# A nanobody against basic phospholipase A2 1 from Naja melanoleuca

The starting nanobody covered a surface of basic phospholipase A2 1, from the cobra Naja melanoleuca, formed mainly by the N-terminal helix and a loop rich in aromatic residues. All structures and binding outcomes here were computed, with no measured affinities to support them.

Target sequence: NLYQFKNMIHCTVPNRPWWHFANYGCYCGRGGKGTPVDDLDRCCQIHDKCYDEAEKISGCWPYIKTYTYESCQGTLTCKDGGKCAASVCDCDRVAANCFARATYNDKNYNIDFNARCQ

Starting nanobody: QVQLVESGGGLVQPGGSLRLSCAASGFTFTSDTLIPMGWFRQAPGQGLEAVAAIANILGIRYYADSVKGRFTISRDNSKNTLYLQMNSLRAEDTAVYYCAAEFYDEDDPDTSTTYWGQGTLVTVSS

In silico complex, binder last:
């Protein structure tokens, strides 16, 4: 769920508050169209697509579904065998690791979505 | 001392409407924005089914396929209340409806507790 994703982000990017990734570029947060503005925004685009695929599973609600994972004491590891929980956990794990590799450009936080995400 | 209290259930004819309310106390909807909330139902002899849910911070709403287009989940932060508007009701919507919220321990954020209301009965019958 979204709380668990927040904790994964804190695990892989401990030097940034999680809300820096909730309103970034065209895809990080509640966006969903246009050209990604940088590599971090591309991480979010991939995550959005991953959630879209998971939502095709009946009753699978990625922001709500609680999964099981190993926390920051080691590598992020998804532990569920169920289709929905495993898929959502994997979406979040991949995104959290992607955020750690990407450069954060402060100018891309809180952009004008309507002007720039066409 | 989180409490969730449902109301608004009752007997209604097919095609009718009801609005369920879930009054929350012991927390505020605006203070800890990642708390998921939802409506669940249990028909006689059936398991628990998730009906609708809302992710607090993003305002994202989910619906079971069986209720899409007929039910609307919403909340009013000033009244600390979650709602389920049920339109075009059908006999198969007959169930006990429960409000639920999931909370995480401040001292152990990987541990969660789900709080449930007492349930409110909805009967759809001619």
């Amino acid at each position: 769920n979204l709380y668990q994703f927040k904790n994964m982000i804190h695990c892989t990017v401990p030097n940034r508050p999680w809300w820096h990734f909730a309103n970034y570029g065209c895809y990080c947060g509640r966006g969903g169209k246009g050209t990604p503005v940088d590599d971090l925004d591309r991480c979010c685009q991939i995550h959005d697509k991953c959630y879209d695929e998971a939502e095709k599973i009946s009753g699978c609600w990625p922001y709500i579904k609680t999964y099981t994972y190993e926390s920051c004491q080691g590598t992020l590891t998804c532990k569920d065998g169920g289709k929905c929980a495993a898929s959502v956990c994997d979406c979040d794990r991949v995104a959290a690791n992607c955020f750690a590799r990407a450069t954060y450009n402060d100018k891309n936080y809180n952009i004008d979505f309507n002007a720039r995400c066409q | 001392q989180v409490q969730l209290v449902e109301s608004g259930g009752g007997l209604v004819q097919p095609g009718g409407s009801l609005r369920l309310s879930c009054a929350a106390s012991g927390f505020t909807f605006t203070s800890d924005t990642l708390i998921p909330m939802g409506w669940f139902r249990q028909a006689p002899g059936q398991g628990l089914e998730a009906v609708a849910a809302i992710a607090n911070i993003l305002g994202i709403r989910y619906y079971a396929d069986s209720v899409k287009g007929r039910f609307t989940i919403s909340r009013d932060n000033s009244k600390n209340t979650l709602y389920l508007q049920m339109n075009s009701l059908r006999a198969e919507d007959t169930a006990v409806y429960y409000c639920a919220a999931e909370f995480y321990d401040e001292d152990d954020p990987d541990t969660s507790t789900t709080y449930w209301g007492q349930g409110t009965l909805v009967t759809v019958s001619s």

Numbering ran sequentially along each chain, without an antibody scheme. Binder Y62, in CDR2, lay against target E55 and the loop from W61 to I64. At the helix, binder L34 in CDR1 and Y104 and P109 in CDR3 gathered around target Y3.

## 1. L58V and F103L

Binder L58 rested on target Y63, while F103 had no lasting contact. The mutations were predicted to be tolerated, with little change, and the starting design remained the running best. V58 met target R30 instead, and binder D32 gained a hydrogen bond to target W18 as E102 lost one to target T66. Gains and losses may have cancelled.

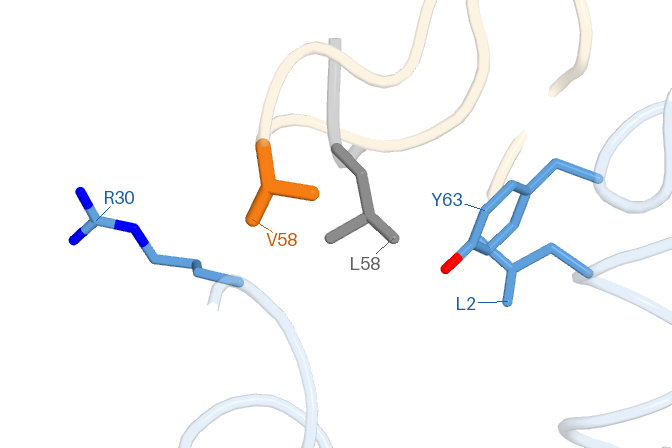
L58V beside target L2, R30 and Y63, with the old side chain gray, the new one orange and target residues blue. Dashes in these pictures mark polar contacts in a single prediction; some don't hold up in repeat predictions, and the text doesn't count them.

## 2. Y62I and Y104S

Besides covering the loop, binder Y62 hydrogen-bonded to target E55 and the Y63 backbone. Binder Y104 bonded to target N1 and touched Y3. The variant was expected to be a far weaker binder and was dropped. It could not be placed reliably, perhaps because both target patches lost an aromatic partner at once.

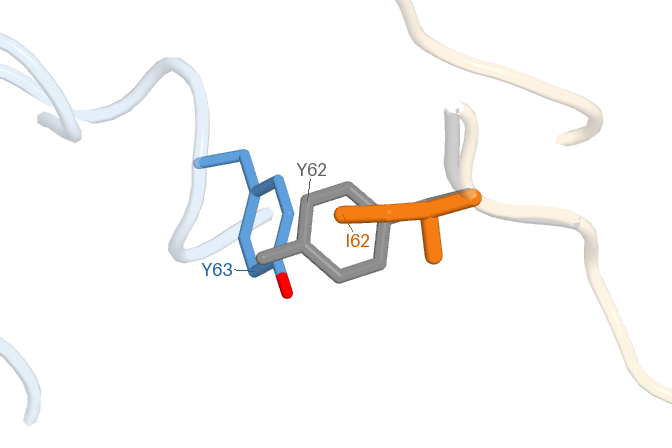
Y62I near target Y63, with the old binder overlaid on the new pose.

## 3. Y104F and D110N

Binder Y104 engaged target N1 and Y3, whereas D110 only grazed target Y69. This pair was predicted to boost binding and became the running best. F104 gave up its hydrogen bond but lay against target N1, Y3 and T66. N110 met target T68 and bonded to the Y69 backbone. A neutral amide may suit that backbone better than a carboxylate, though neither mutation was tested alone.

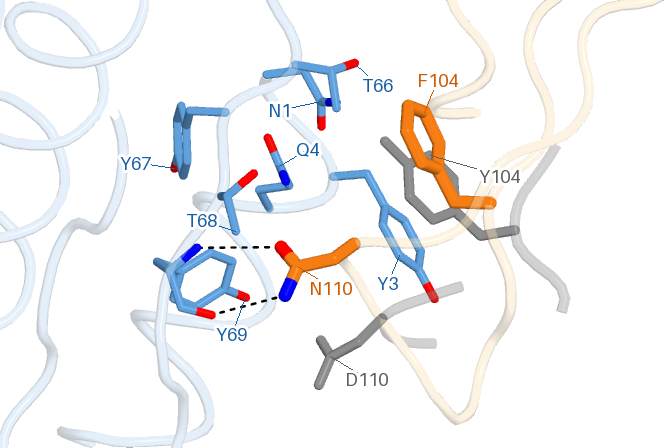
Y104F and D110N with target N1, Y3, Q4 and T66 through Y69.

## 4. P36W and F104Y

Binder P36 touched target I64, and F104 contacted target N1, Y3 and T66. Predicted binding hardly changed, so the running best stood. The pose shifted: W36 still met target I64, Y104 bonded to target N7, and binder L34 traded its helix packing for a backbone hydrogen bond to target Y3. The two arrangements appeared comparably favorable.

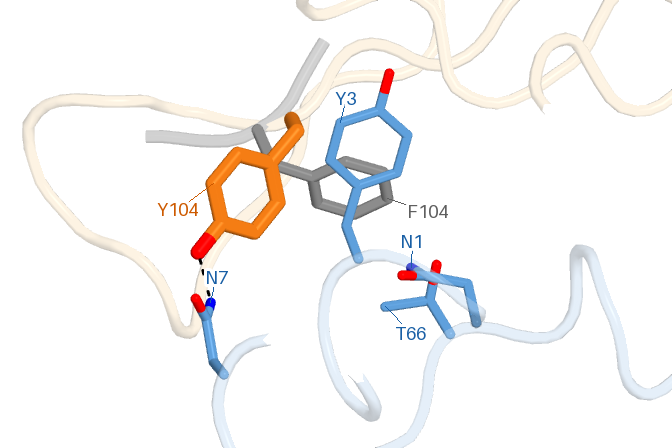
F104Y among target N1, Y3, N7 and T66.

## 5. F104L and N110L

Binder F104 sat against target N1, Y3 and T66, while N110 held target T68 and the Y69 backbone. The leucines were predicted to diminish binding slightly and were not kept. In a shifted pose, L104 had no stable partner and L110 touched target Y69 without a hydrogen bond. Leucine at 104 may have lacked the ring's reach.

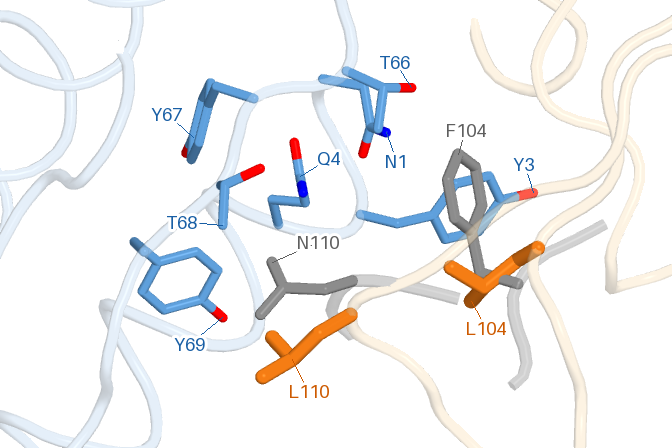
F104L and N110L with target N1, Y3, Q4 and T66 through Y69.

## 6. A55F and Y62D

Binder A55 touched target Y63, and Y62 spanned target W61 to I64. These mutations were predicted to be severely damaging and were discarded. No dependable pose emerged. Charge against the hydrophobic loop, crowding from the new phenylalanine, or both could have been responsible.

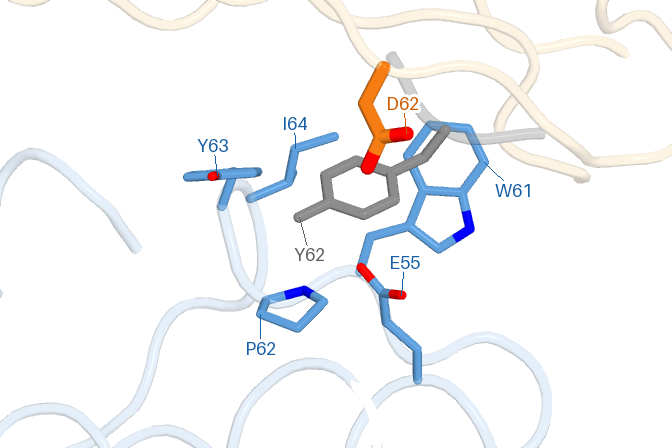
Y62D beside target E55 and W61 through I64.

## 7. L34E and Y62W

Binder L34 nestled among target L2, Y3, K6 and W18, while Y62 covered the aromatic loop. A much weaker binder was expected, leaving the running best unchanged. The modelled placement was too uncertain to interpret. Glutamate may have been poorly suited to a largely nonpolar site, and tryptophan may have been too bulky.

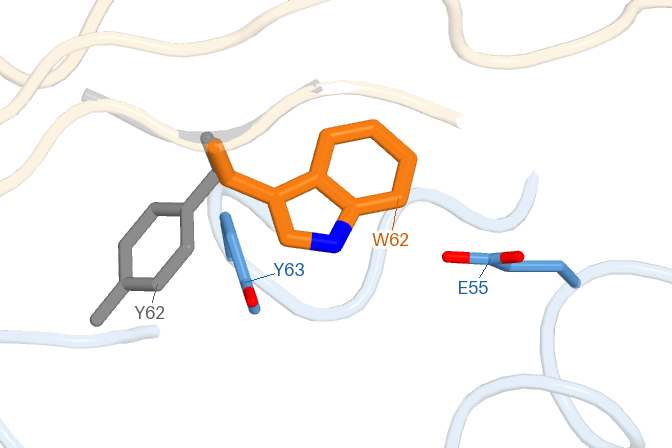
Y62W near target E55 and Y63, with the old binder overlaid on the new pose.

## 8. T28S and N110D

Binder T28 made no persistent contact, whereas N110 engaged target T68 and the Y69 backbone. The pair was predicted to diminish binding and was set aside. Neither new residue held the target, and binder E102 lost its bond to target T66. One plausible reason was that an aspartate side chain, unlike asparagine's, cannot donate a hydrogen bond.

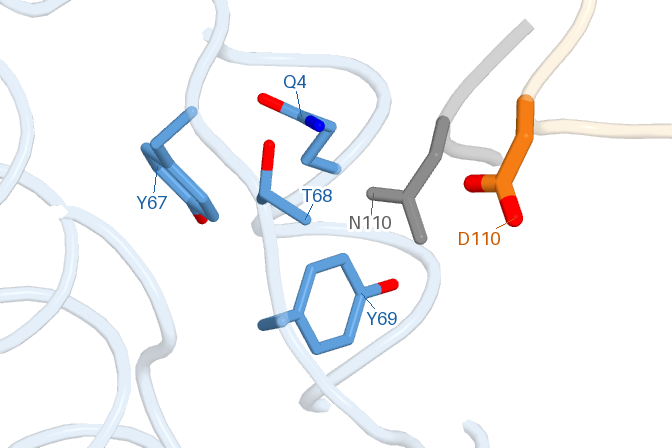
N110D with target Q4, Y67, T68 and Y69.

## 9. A53W and Y62F

Binder A53 fitted against target W61 and I64, on the loop where Y62 bonded to the target Y63 backbone. The variant was predicted to be highly damaging and went no further. Its pose was unresolved. Tryptophan may have overfilled an alanine-sized space, so the loss could not be pinned on the missing tyrosine hydroxyl.

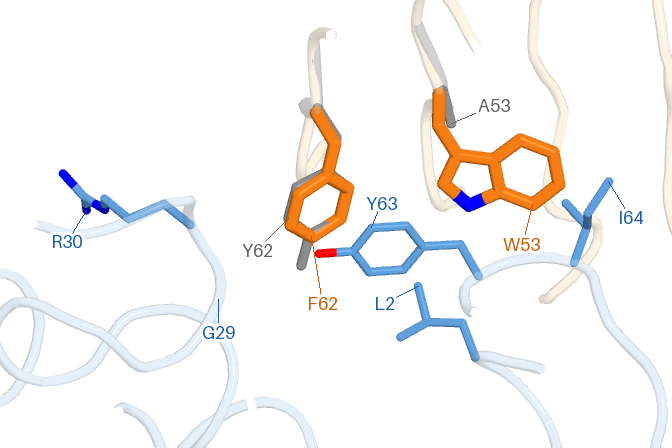
A53W and Y62F near target L2, G29, R30, Y63 and I64, with the old binder overlaid on the new pose.

## 10. T33V and P36F

Binder T33 had no regular partner, and P36 touched target I64. The result was expected to be a stronger binder and became the running best. F36 stayed on target I64, while V33 brushed target Y3. Binder I35 gained target N1 and I64 as L34 lost its helix packing. Replacing a rigid proline may have let CDR1 settle differently, although the two mutations were not separated.

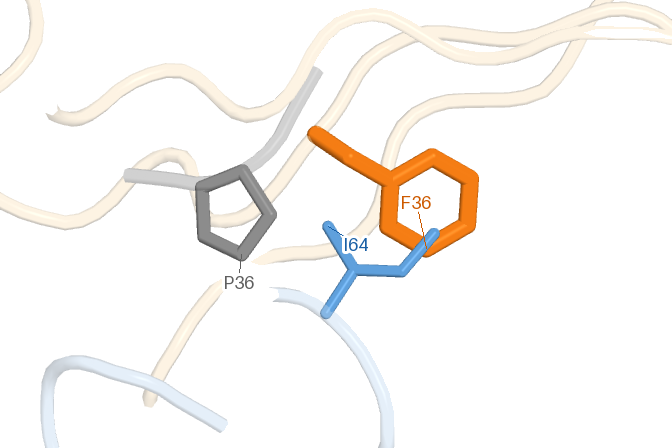
P36F beside target I64.

## 11. D32E and V33T

The backbone of binder D32 hydrogen-bonded to target Y3, which V33 only skimmed. Both mutations together were predicted to be tolerated without benefit, and neither was retained. E32 and T33 made no lasting contacts, while binder S112 settled on target T66. The lost contacts were probably minor or compensated.

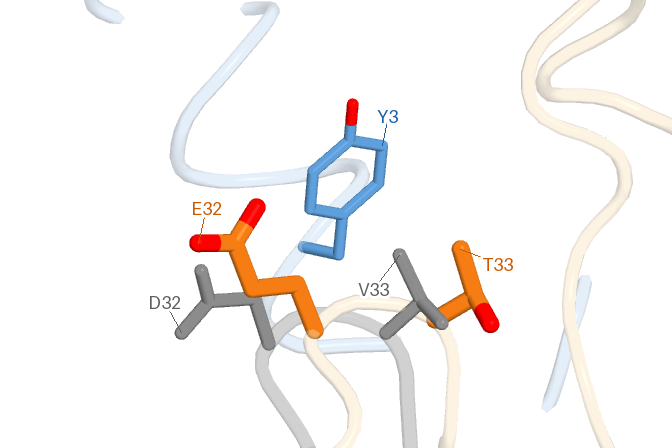
D32E and V33T near target Y3.

## 12. D32E and R61T

Binder D32 bonded through its backbone to target Y3, and binder R61 had no consistent contact. Binding was expected to stay about level, so the running best held. E32 preserved the bond and T61 remained unengaged, suggesting that neither side chain contributed much directly.

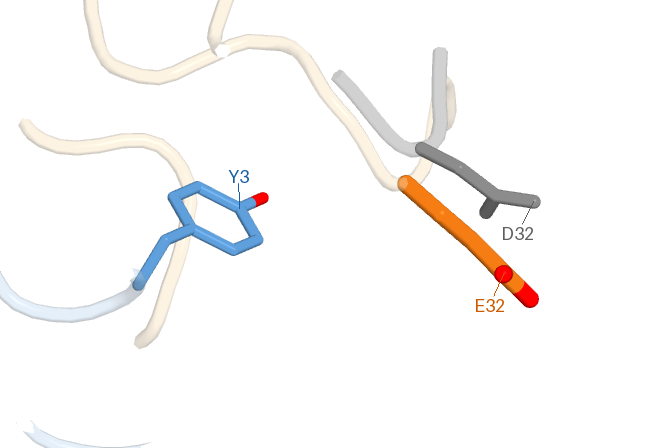
D32E beside target Y3.

## 13. L34M and Y62M

The backbone of binder L34 bonded to target Y3. Binder Y62 lay on target W61, P62 and Y63 and bonded to the Y63 backbone. The methionines were predicted to be damaging and were rejected. M34 lost contact, while M62 touched target W61, Y63 and I64 without the bond. A flexible hydrophobic chain may have only partly replaced tyrosine, though either mutation could have contributed.

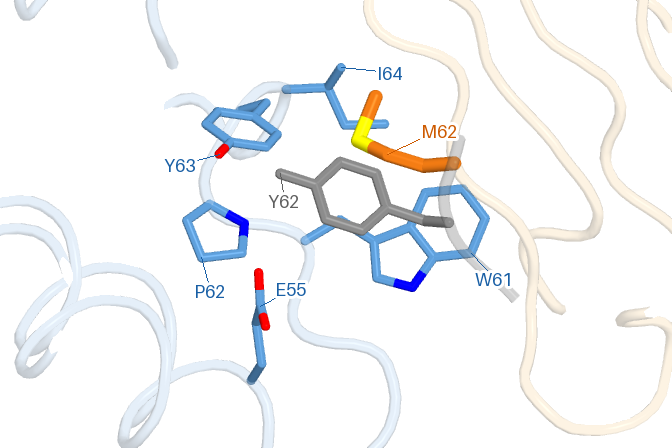
Y62M with target E55 and W61 through I64.

## 14. I35L and N110D

Binder I35 contacted target N1, Y3 and I64, and N110 held target T68 and Y69. This variant was expected to be a weaker binder and was not adopted. L35 no longer reached target Y3, and D110 touched target Y69 without bonding to its backbone. The result echoed variant 8, but the altered branching at 35 may also have mattered.

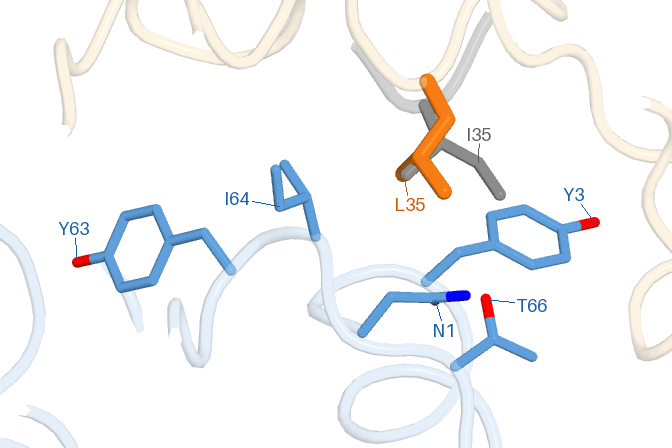
I35L among target N1, Y3, Y63, I64 and T66.

## 15. D32E and S112P

Binder D32 made its backbone bond to target Y3, while S112 scarcely reached target T66. Predicted to be advantageous, the pair entered the running best. E32 kept the bond and P112 rested on target T66. Binder N110 gained a hydrogen bond to target Q4, as did the L58 backbone to target R30. Proline may have steadied CDR3, since earlier D32E variants were neutral, but S112P was not tested alone.

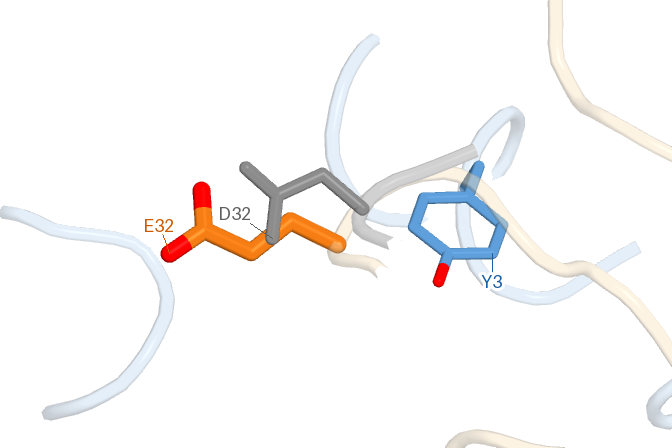
D32E next to target Y3.

## 16. V33T and L58G

Binder V33 grazed target Y3. Binder L58 leaned on target R30 and Y63, with a backbone bond to R30. The mutations were predicted to boost binding and were carried into the running best. T33 still only brushed target Y3, and G58 retained just a glancing contact with target Y63. The contacts did not explain the gain.

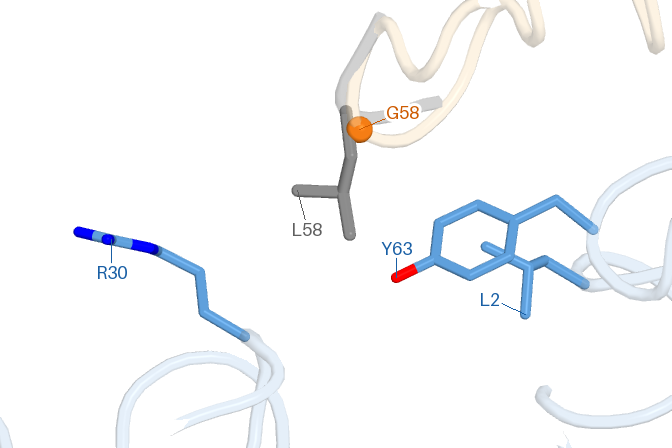
L58G with target L2, R30 and Y63.

## 17. E106Y and N110I

Binder E106 hydrogen-bonded to target N7, while N110 touched target T68 and bonded to Q4 and the Y69 backbone. The changes were predicted to be tolerated, roughly matching the running best without replacing it. Y106 skimmed target Y3, K6 and N7, and I110 lay against target T68 and Y69. That packing, with a new backbone bond from binder G58 to target R30, may have offset the lost bonds.

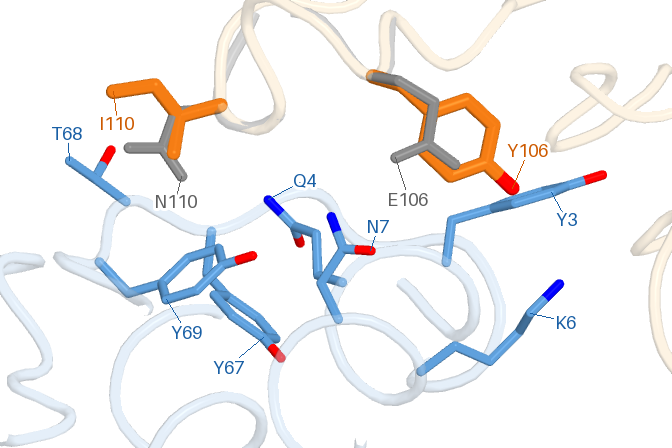
E106Y and N110I with target Y3, Q4, K6, N7 and Y67 through Y69.

## 18. F36W and F104Y

Binder F36 rested on target I64, and F104 on target Y3 and Q4. A weaker binder was expected, so both phenylalanines stayed. W36 still touched target I64, while Y104 kept target Y3 and bonded to N7. These contacts offered no clear cause. The same residues had been neutral in variant 4, but there tryptophan replaced proline, a possibly easier comparison.

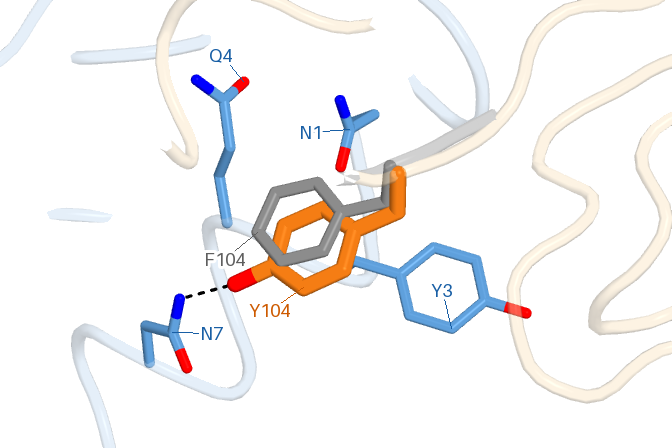
F104Y among target N1, Y3, Q4 and N7.

## 19. I35V and N56F

Binder I35 bridged target N1, Y3 and I64, and N56 hydrogen-bonded to target Y3. Predicted binding was essentially unchanged, and the running best stood. V35 kept the same partners, suggesting that a smaller beta-branched residue sufficed. F56 found no stable contact and binder N110 lost its bond to target Q4, perhaps balanced by a backbone bond from binder G58 to target R30.

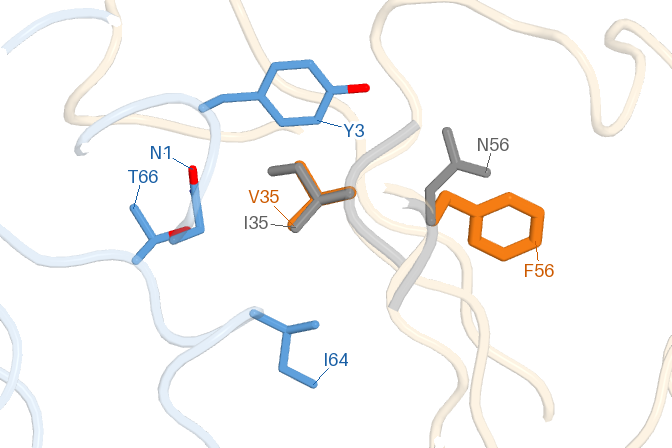
I35V and N56F with target N1, Y3, I64 and T66.

## The overall best and what the target favored

Variant 16 was the overall best, with a confidently modelled interface, and was expected to be a far stronger binder than the start. It carried D32E, P36F, L58G, Y104F, D110N and S112P, with position 33 back at threonine.

Final nanobody: QVQLVESGGGLVQPGGSLRLSCAASGFTFTSETLIFMGWFRQAPGQGLEAVAAIANIGGIRYYADSVKGRFTISRDNSKNTLYLQMNSLRAEDTAVYYCAAEFFDEDDPNTPTTYWGQGTLVTVSS

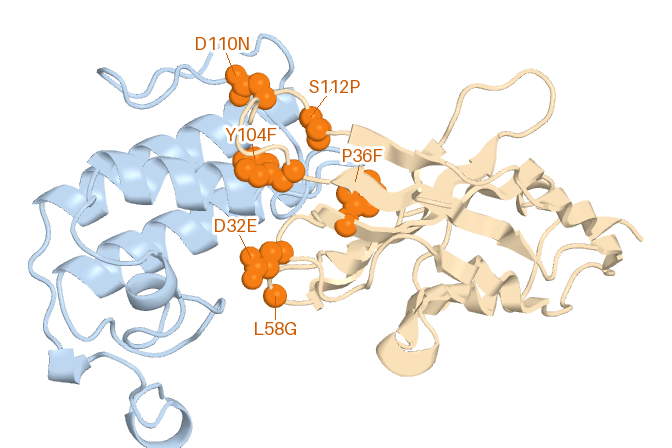
The final complex, with the target pale blue, the binder pale orange and side chains that differ from the start as orange spheres.

On the target loop from W61 to I64, the predictions favored binder Y62, which combined ring packing with a hydrogen bond to the target backbone. Every variant replacing it fared worse, although each carried a second mutation. The favored binder residues around that loop were small alanines at 53 and 55, glycine at 58 and phenylalanine at 36. Isoleucine or valine at binder 35 linked the loop to target Y3.

At the target helix, the predictions favored binder F104 against Y3 and Q4, with the binder backbone at 32 and 34 bonding to target Y3. Along target T66 to Y69, they favored proline at binder 112 and an uncharged residue at 110, where asparagine was retained and isoleucine tolerated.

The predictions argued most consistently against replacing binder Y62 or restoring aspartate at 110. Bulky rings at binder 53 or 55 and glutamate at 34 also merited caution, though they appeared only alongside changes at 62.